Designing a minibinder against molybdopterin converting factor subunit 1

The binder covers a sheet of strands on subunit 1 of molybdopterin converting factor from Bacillota. Phenylalanines and an isoleucine form a nonpolar patch there, bordered by polar and positively charged residues.

Target sequence: MKIVVKLFATLRQGRFKVQSGIYPEAAKVQDIVEGLAIPPTDLGIIFVNGKSADLNRVLQEGDTLSIFPPVGGG

The starting binder, a helical protein of 89 residues: NSLKKYLNEKEKDMYEDLRGAIEIALGPKEKYLINYYTERIMSRALKLGYSSKQVNAIMIIALEAKKLGYSLKERKEVLKKILDYLNSQ

The predicted pose of the binder on its target:
């Protein structure tokens, strides 16, 4: 399953701005966040295909995941 | 001319983050307004000497309207109010 991951602001430091990855079918947003070693205190708003999502959102082929830091995490 | 070609590396990062947030807030079909608000908001923020934190706060305000289920009309109004505030400073 191919997912496009976009990281905003400080979240890309030591990581990337945009990356396509291959993930197991039915992978959750949480699985990607954990694989990127993003601590929970650095997670702000999460969007999947421009729609608000939480960590339990199950991803589908071709989804775009956008992750923003919390306010003040700039 | 786009503001982006006159920005240093830190300002380009701020510009790209702001543009990405406005695109999510309005939806990818609103290309004219995405460009319009990105250019105008970023230009005012730079003239006012806004930090990365202040630009991130603007970004989050626009995104919260989308997260809370505001209509497209309401999400456009949020961006207009942000720009009006910046222009009043």
């Amino acid at each position: 399953m191919k997912i496009v991951v976009k990281l905003f602001a400080t979240l890309r430091q030591g990581r990337f701005k945009v990356q396509s990855g291959i993930y197991p079918e039915a992978a959750k947003v949480q699985d990607i966040v954990e694989g990127l070693a993003i601590p929970p205190t650095d997670l702000g708003i999460i969007f999947v295909n421009g729609k608000s999502a939480d960590l339990n959102r199950v991803l589908q082929e071709g989804d775009t995941l956008s992750i923003f830091p919390p306010v003040g995490g700039g | 001319n786009s503001l982006k070609k006159y920005l240093n590396e830190k300002e380009k990062d701020m510009y790209e983050d702001l543009r990405g947030a406005i695109e999510i807030a309005l939806g990818p079909k609103e290309k004219y307004l995405i460009n319009y608000y990105t250019e105008r908001i970023m230009s005012r923020a730079l003239k006012l000497g806004y930090s990365s934190k202040q630009v991130n706060a603007i970004m989050i305000i626009a995104l919260e309207a989308k997260k809370l289920g505001y209509s497209l009309k309401e999400r456009k109004e949020v961006l207009k109010k942000i720009l009006d505030y910046l222009n009043s400073q």

All structures and binding changes here are computed, and none is measured in the lab. Each variant is built on and compared with the reference, the best design so far. Substitutions are always in the binder, which faces the target with helices 2 and 4.

Binder L63, in helix 4, rests against target F47 and F68. Is L63→Y a gain, a loss or neutral for binding?

Prediction: A large loss. No reliable bound arrangement emerges. Tyrosine's rigid ring and hydroxyl probably fit poorly where leucine meets the two phenylalanines.

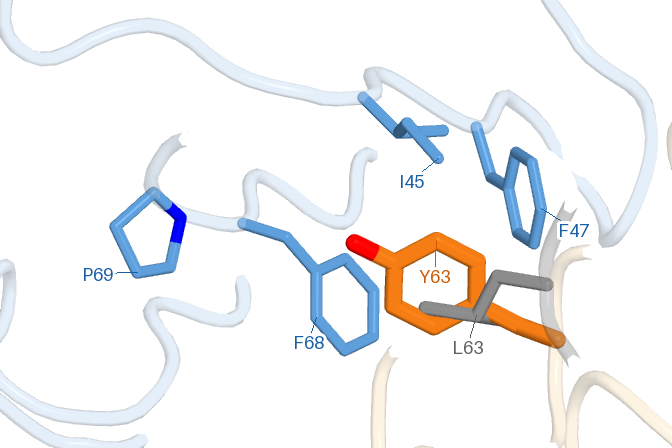
L63→Y near target I45, F47, F68 and P69, with the old side chain gray, the new one orange and target residues blue. Each close-up shows one of several predicted models, with close polar atoms joined by dashes; only those that persist from model to model count as bonds in the text.

Binder S52, in helix 4, has no consistent contact with the target. Is S52→P an upgrade or a downgrade?

Prediction: Neither; a sideways move, which is not kept. Proline also makes no lasting contact, and the position seems to tolerate its constrained backbone.

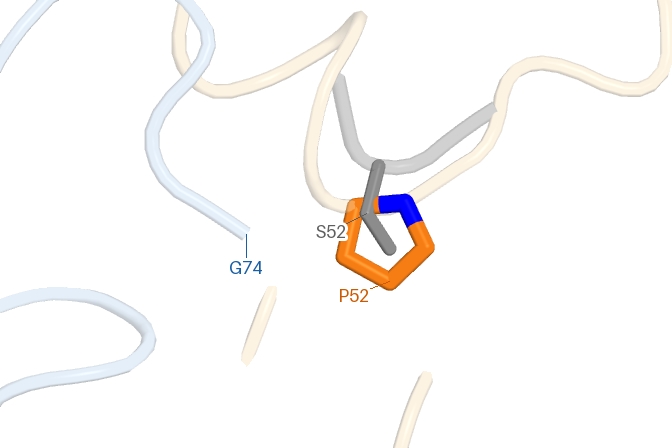
S52→P near target G74.

Binder G20, in helix 2, only grazes target F8. Is G20→E expected to strengthen or weaken binding?

Prediction: Strengthen it, making this the new reference. E20 lies against target F8 and forms a salt bridge with target K6, although binder D13 loses its bridge to target R12. Glutamate plausibly serves twice, covering the ring with its carbons while reaching a positive charge with its tip.

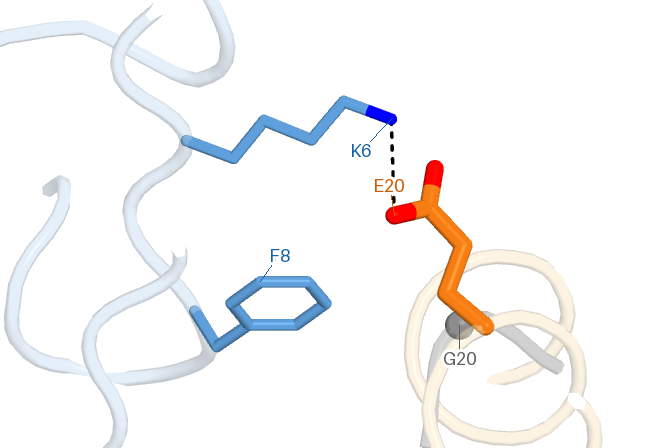
G20→E with target K6 and F8.

Binder N56, in helix 4, brushes target A9. Should N56→H go into affinity maturation?

Prediction: Yes; modelled binding improves greatly, and the variant becomes the reference. H56 sits against target F68 and P69 and hydrogen-bonds to the P69 backbone. A flat ring bearing polar nitrogens seems well suited to a spot offering both nonpolar surface and exposed backbone.

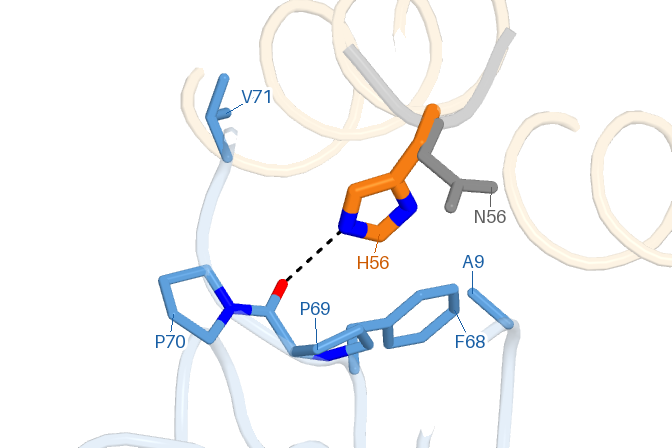
N56→H with target A9, F68, P69, P70 and V71.

Would L63→K, replacing the leucine that meets target F47 and F68, make the design bind any differently from the reference?

Prediction: Yes, far more weakly. The binder cannot be placed with confidence, probably because burying a charge against these rings is costly.

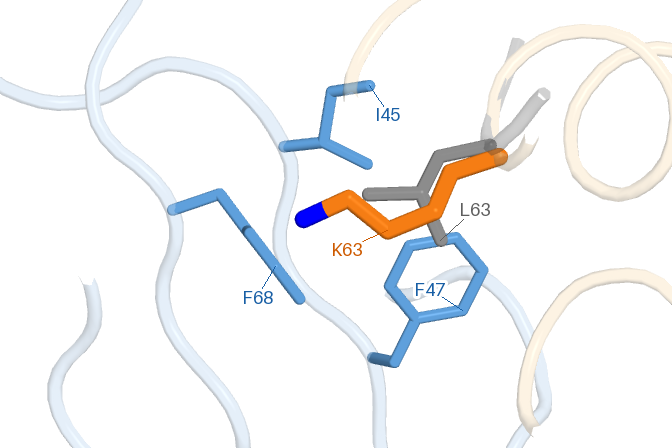
L63→K laid onto the earlier design's pose, with target I45, F47 and F68.

In helix 4, binder M59 has no regular target partner, while E64 leans on target I45. Does M59→V/E64→K count as a gain, a loss or neutral?

Prediction: A gain, and both substitutions are carried forward. V59 meets target F68, while K64 only skims target I45. Binder D13 gains contact with target R12, binder A21 loses target F68, and binder K66 loses its hydrogen bond to the target G50 backbone. Valine's nonpolar contact may outweigh the losses, but neither substitution is tested alone.

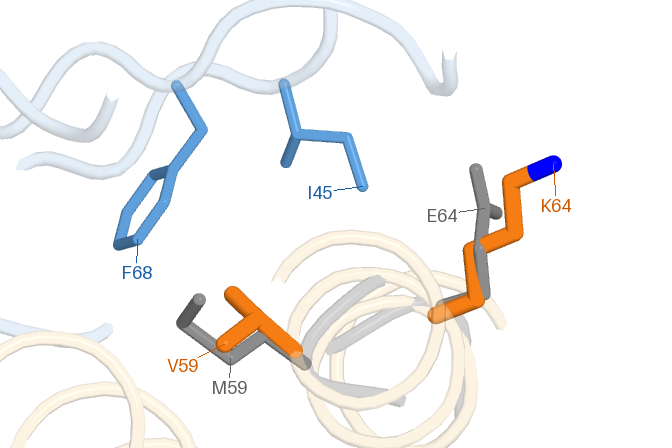
M59→V/E64→K with target I45 and F68.

Binder D17 touches target F8, hydrogen-bonds to the target A9 backbone and pairs with target R12. Binder E20 engages target K6 and F8, L63 covers target F47 and F68, and K64 skims target I45. Is D17→L/E20→Q/L63→K/K64→A an upgrade or a downgrade?

Prediction: A steep downgrade, with no dependable complex. L63→K could explain this by itself, so the other substitutions cannot be judged.

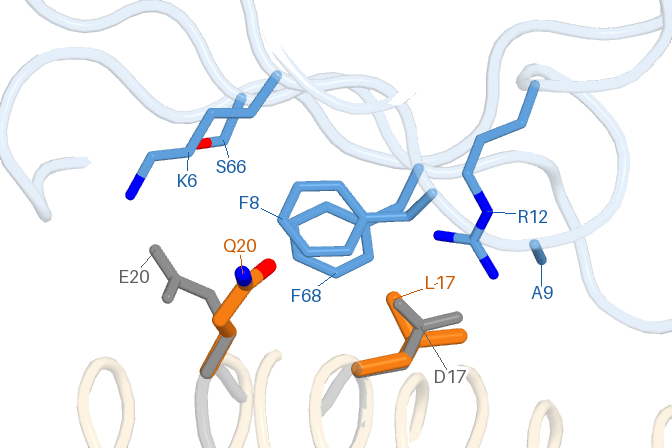
D17→L/E20→Q laid onto the earlier design's pose, with target K6, F8, A9 and R12.

Binder I60, in helix 4, nestles against target I45 and V71. Does I60→E strengthen or weaken modelled binding?

Prediction: It weakens it greatly, leaving the binder's placement uncertain. A carboxylate here would presumably shed water without finding a compensating partner in those aliphatic side chains.

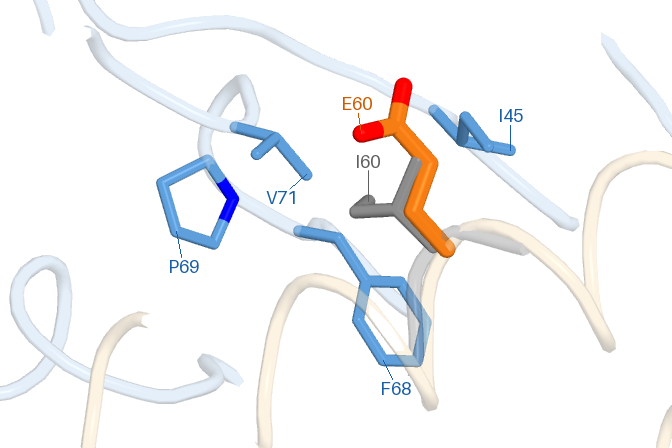
I60→E with target I45, F68, P69 and V71.

Binder N1 in a loop, M42 in helix 3, A62 in helix 4 and E74 in helix 5 all lack persistent target contacts. Does N1→S/M42→I/A62→I/E74→K belong in affinity maturation?

Prediction: Yes; computed binding improves, and the reference takes all four. The new residues also stay off the target, while binder E20 gains a hydrogen bond to target S66. An indirect effect is possible, but the contacts do not reveal which substitution matters.

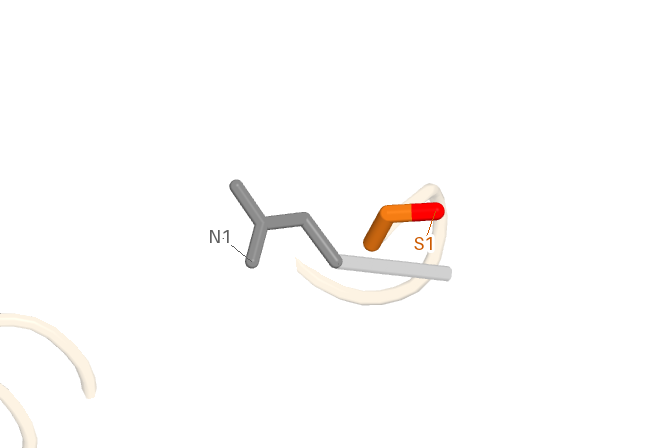
N1→S, with no target residue close enough to be drawn.

Binder K66, in helix 4, lies along target F47. Would K66→M change how the design binds?

Prediction: Yes, it binds more weakly. M66 still meets target F47, but binder K67 loses contact with target S52. Lysine's carbon chain with a charged tip may suit this edge of the patch better than a wholly nonpolar side chain.

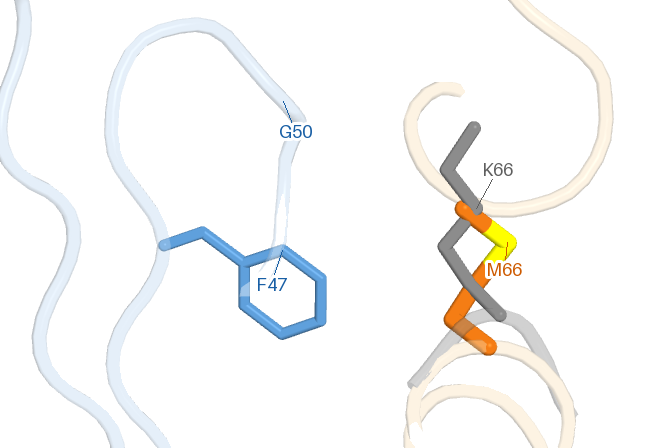
K66→M with target F47 and G50.

Binder E16 and A57 lightly touch target K17 and V71, respectively. Binder E20 engages target K6, F8 and S66, and I60 meets target I45 and V71. Is E16→R/E20→D/A57→I/I60→K a gain, a loss or neutral?

Prediction: A large loss, without a trustworthy bound structure. Charge at position 60 is again a suspect, though a shorter acid at 20 or an arginine near target K17 could contribute.

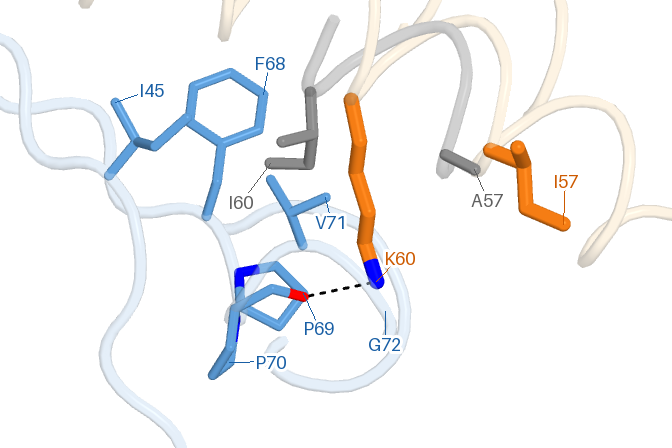
A57→I/I60→K with target I45, F68, P69 and V71.

Binder D13, in helix 2, rests on target R12 and forms a salt bridge with target K17. Is D13→V an upgrade or a downgrade?

Prediction: A major downgrade. V13 loses the bridge and scarcely reaches target R12, and binder E20 loses its hydrogen bond to target S66. Valine likely suffers from offering these basic residues no polar partner.

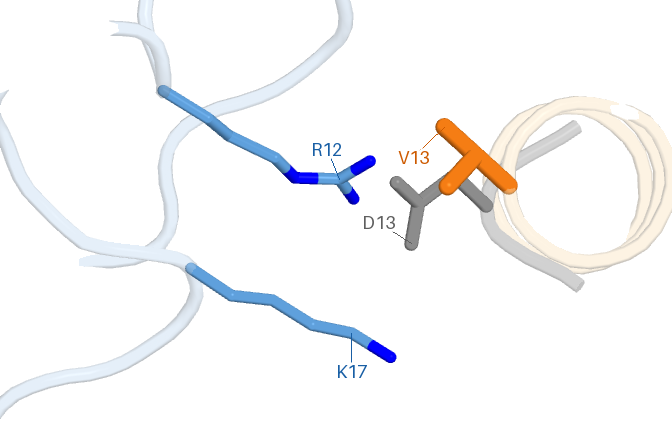
D13→V with target R12 and K17.

Binder D13 contacts target R12 and K17, while H56 sits against target A9, F68 and P69 and bonds to the P69 backbone. Is D13→N/H56→L expected to strengthen or weaken binding?

Prediction: Weaken it sharply. N13 only brushes its target partners, and L56 keeps target A9 and P69 but loses F68 and the backbone bond. Binder E16 gains a salt bridge to target K17, while E20 loses its bond to target S66. Leucine's inability to form a side-chain hydrogen bond may matter, but this variant cannot separate the substitutions.

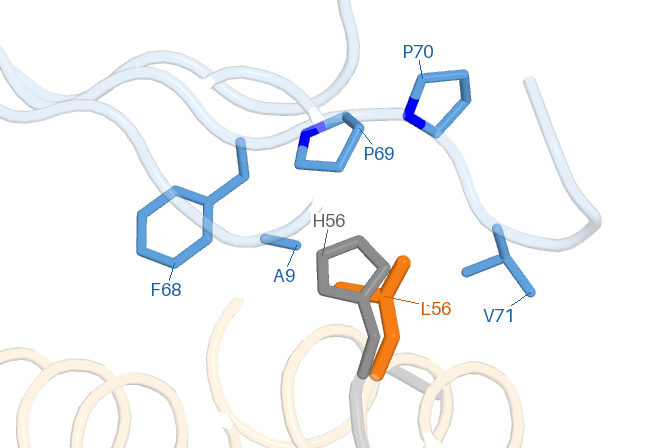
H56→L with target A9, F68, P69, P70 and V71.

Should D13→N alone, replacing the acid beside target R12 and K17, go into affinity maturation?

Prediction: Optional; modelled binding is about the same, and the reference stays. N13 rests on target R12 and hydrogen-bonds to target K17. Binder E9 and E16 gain salt bridges to that lysine, and E20 gains contact with target F68. A neutral polar group apparently suffices, perhaps because nearby acids compensate. This points to H56→L, alone or in combination, as the cause of the preceding loss.

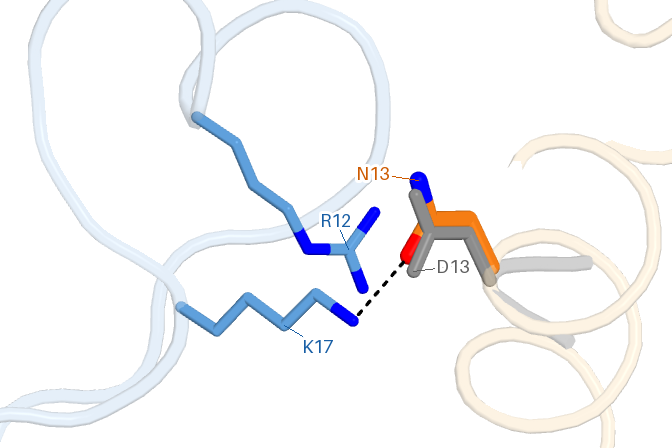
D13→N with target R12 and K17.

Binder E16 grazes target K17, and D17 engages target F8, A9 and R12. In helix 4, K53 skims target G72 and G73, and K66 lies along target F47. Would E16→L/D17→G/K53→L/K66→G bind any differently from the reference?

Prediction: Yes, far more weakly, and its position on the target is unresolved. The glycines remove contacting side chains and may loosen both helices, but no single cause is isolated.

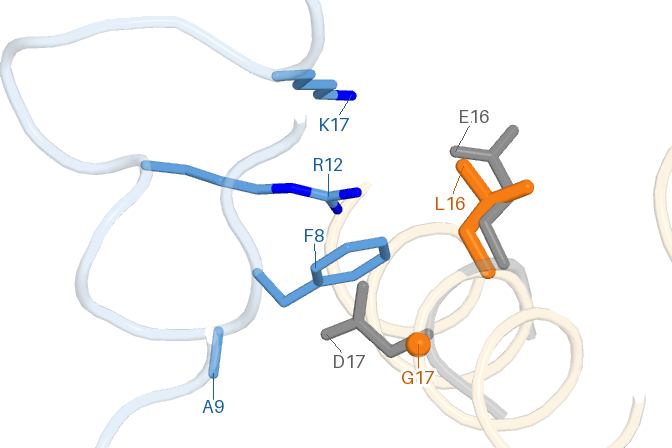
E16→L/D17→G with target F8, A9, R12 and K17.

Binder D17 and E20 both touch target F8 and pair with target R12 and K6, respectively. Binder K53 skims target G72 and G73, and K67 meets target S52. Is D17→V/E20→D/K53→R/K67→S a gain, a loss or neutral?

Prediction: A large loss, with no convincing complex. Removing one acid and shortening the other may disrupt their salt bridges, although the blame cannot be apportioned.

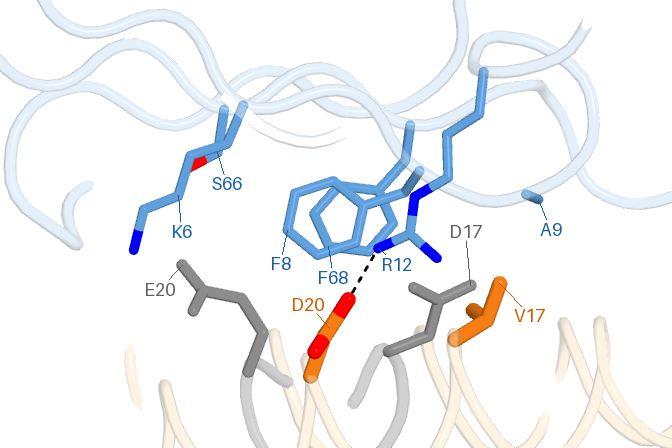
D17→V/E20→D with target K6, F8, A9, R12 and S66.

Binder K67, in helix 4, leans on target S52. Is K67→M an upgrade or a downgrade?

Prediction: A downgrade. M67 turns to target I45 and F47, and binder L63 also gains contact with I45. The added nonpolar contacts do not explain the decline; losing the charge or the contact with target S52 might.

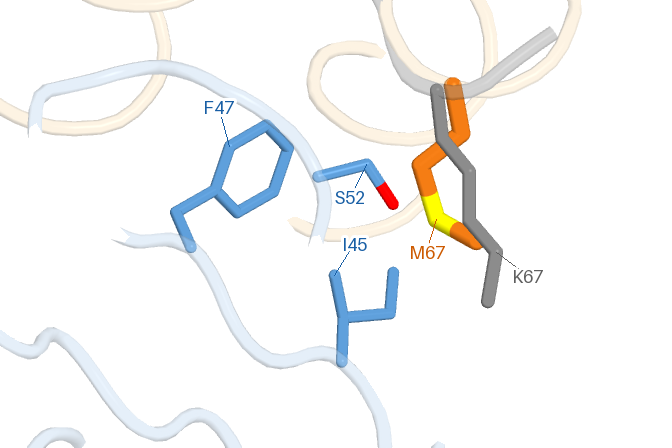
K67→M with target I45, F47 and S52.

Binder L63 sits against target F47 and F68. Is L63→F expected to strengthen or weaken binding?

Prediction: Weaken it greatly, with no reliable placement. Since nonpolar phenylalanine fares poorly along with tyrosine and lysine, the site probably needs leucine's size and shape as well as its hydrophobicity.

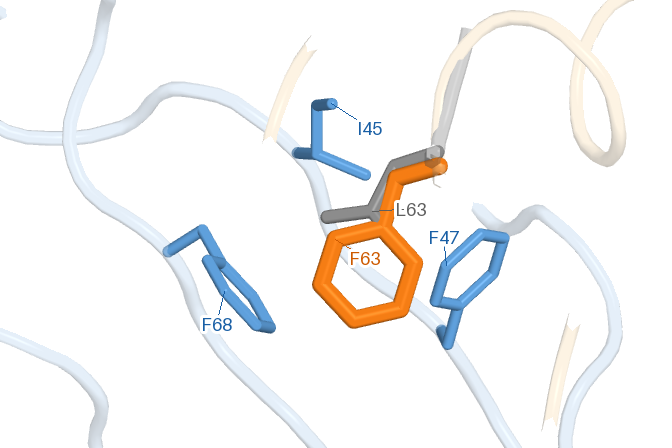
L63→F with target I45, F47 and F68.

The best design overall carries N1→S/G20→E/M42→I/N56→H/M59→V/A62→I/E64→K/E74→K. It is predicted to bind far better than the start, through a confidently modelled interface.

Final sequence: SSLKKYLNEKEKDMYEDLREAIEIALGPKEKYLINYYTERIISRALKLGYSSKQVHAIVIIILKAKKLGYSLKKRKEVLKKILDYLNSQ

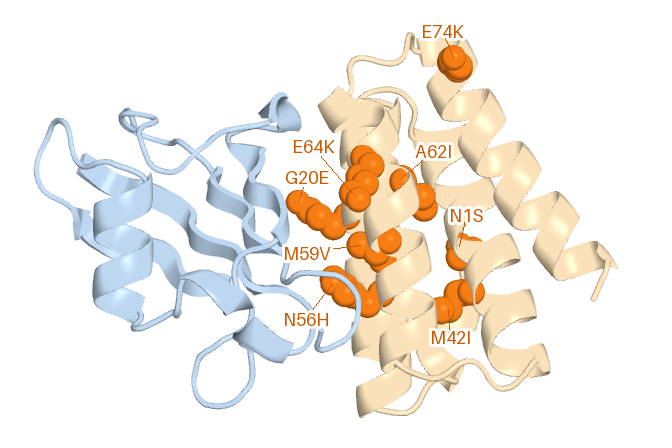
The final complex, with the target pale blue, the binder pale orange and side chains that differ from the start as orange spheres.

Against this target, the predictions favor an aliphatic center: binder I24 and L63 on target F47 and F68, V59 on target F68, and I60 on target I45 and V71. Beside it they favor histidine at binder position 56, which combines ring contact with a hydrogen bond to the target P69 backbone.

Around that center they favor polar side chains: binder E20 reaching target K6 and S66, aspartate or asparagine at 13 facing target R12 and K17, and lysine over methionine at binder 66 and 67. Binder D17, paired with target R12, looks worth keeping, though it is never changed alone. The predictions argue against charge at binder 60 or 63, aromatic rings at 63, valine at 13 and probably leucine at 56.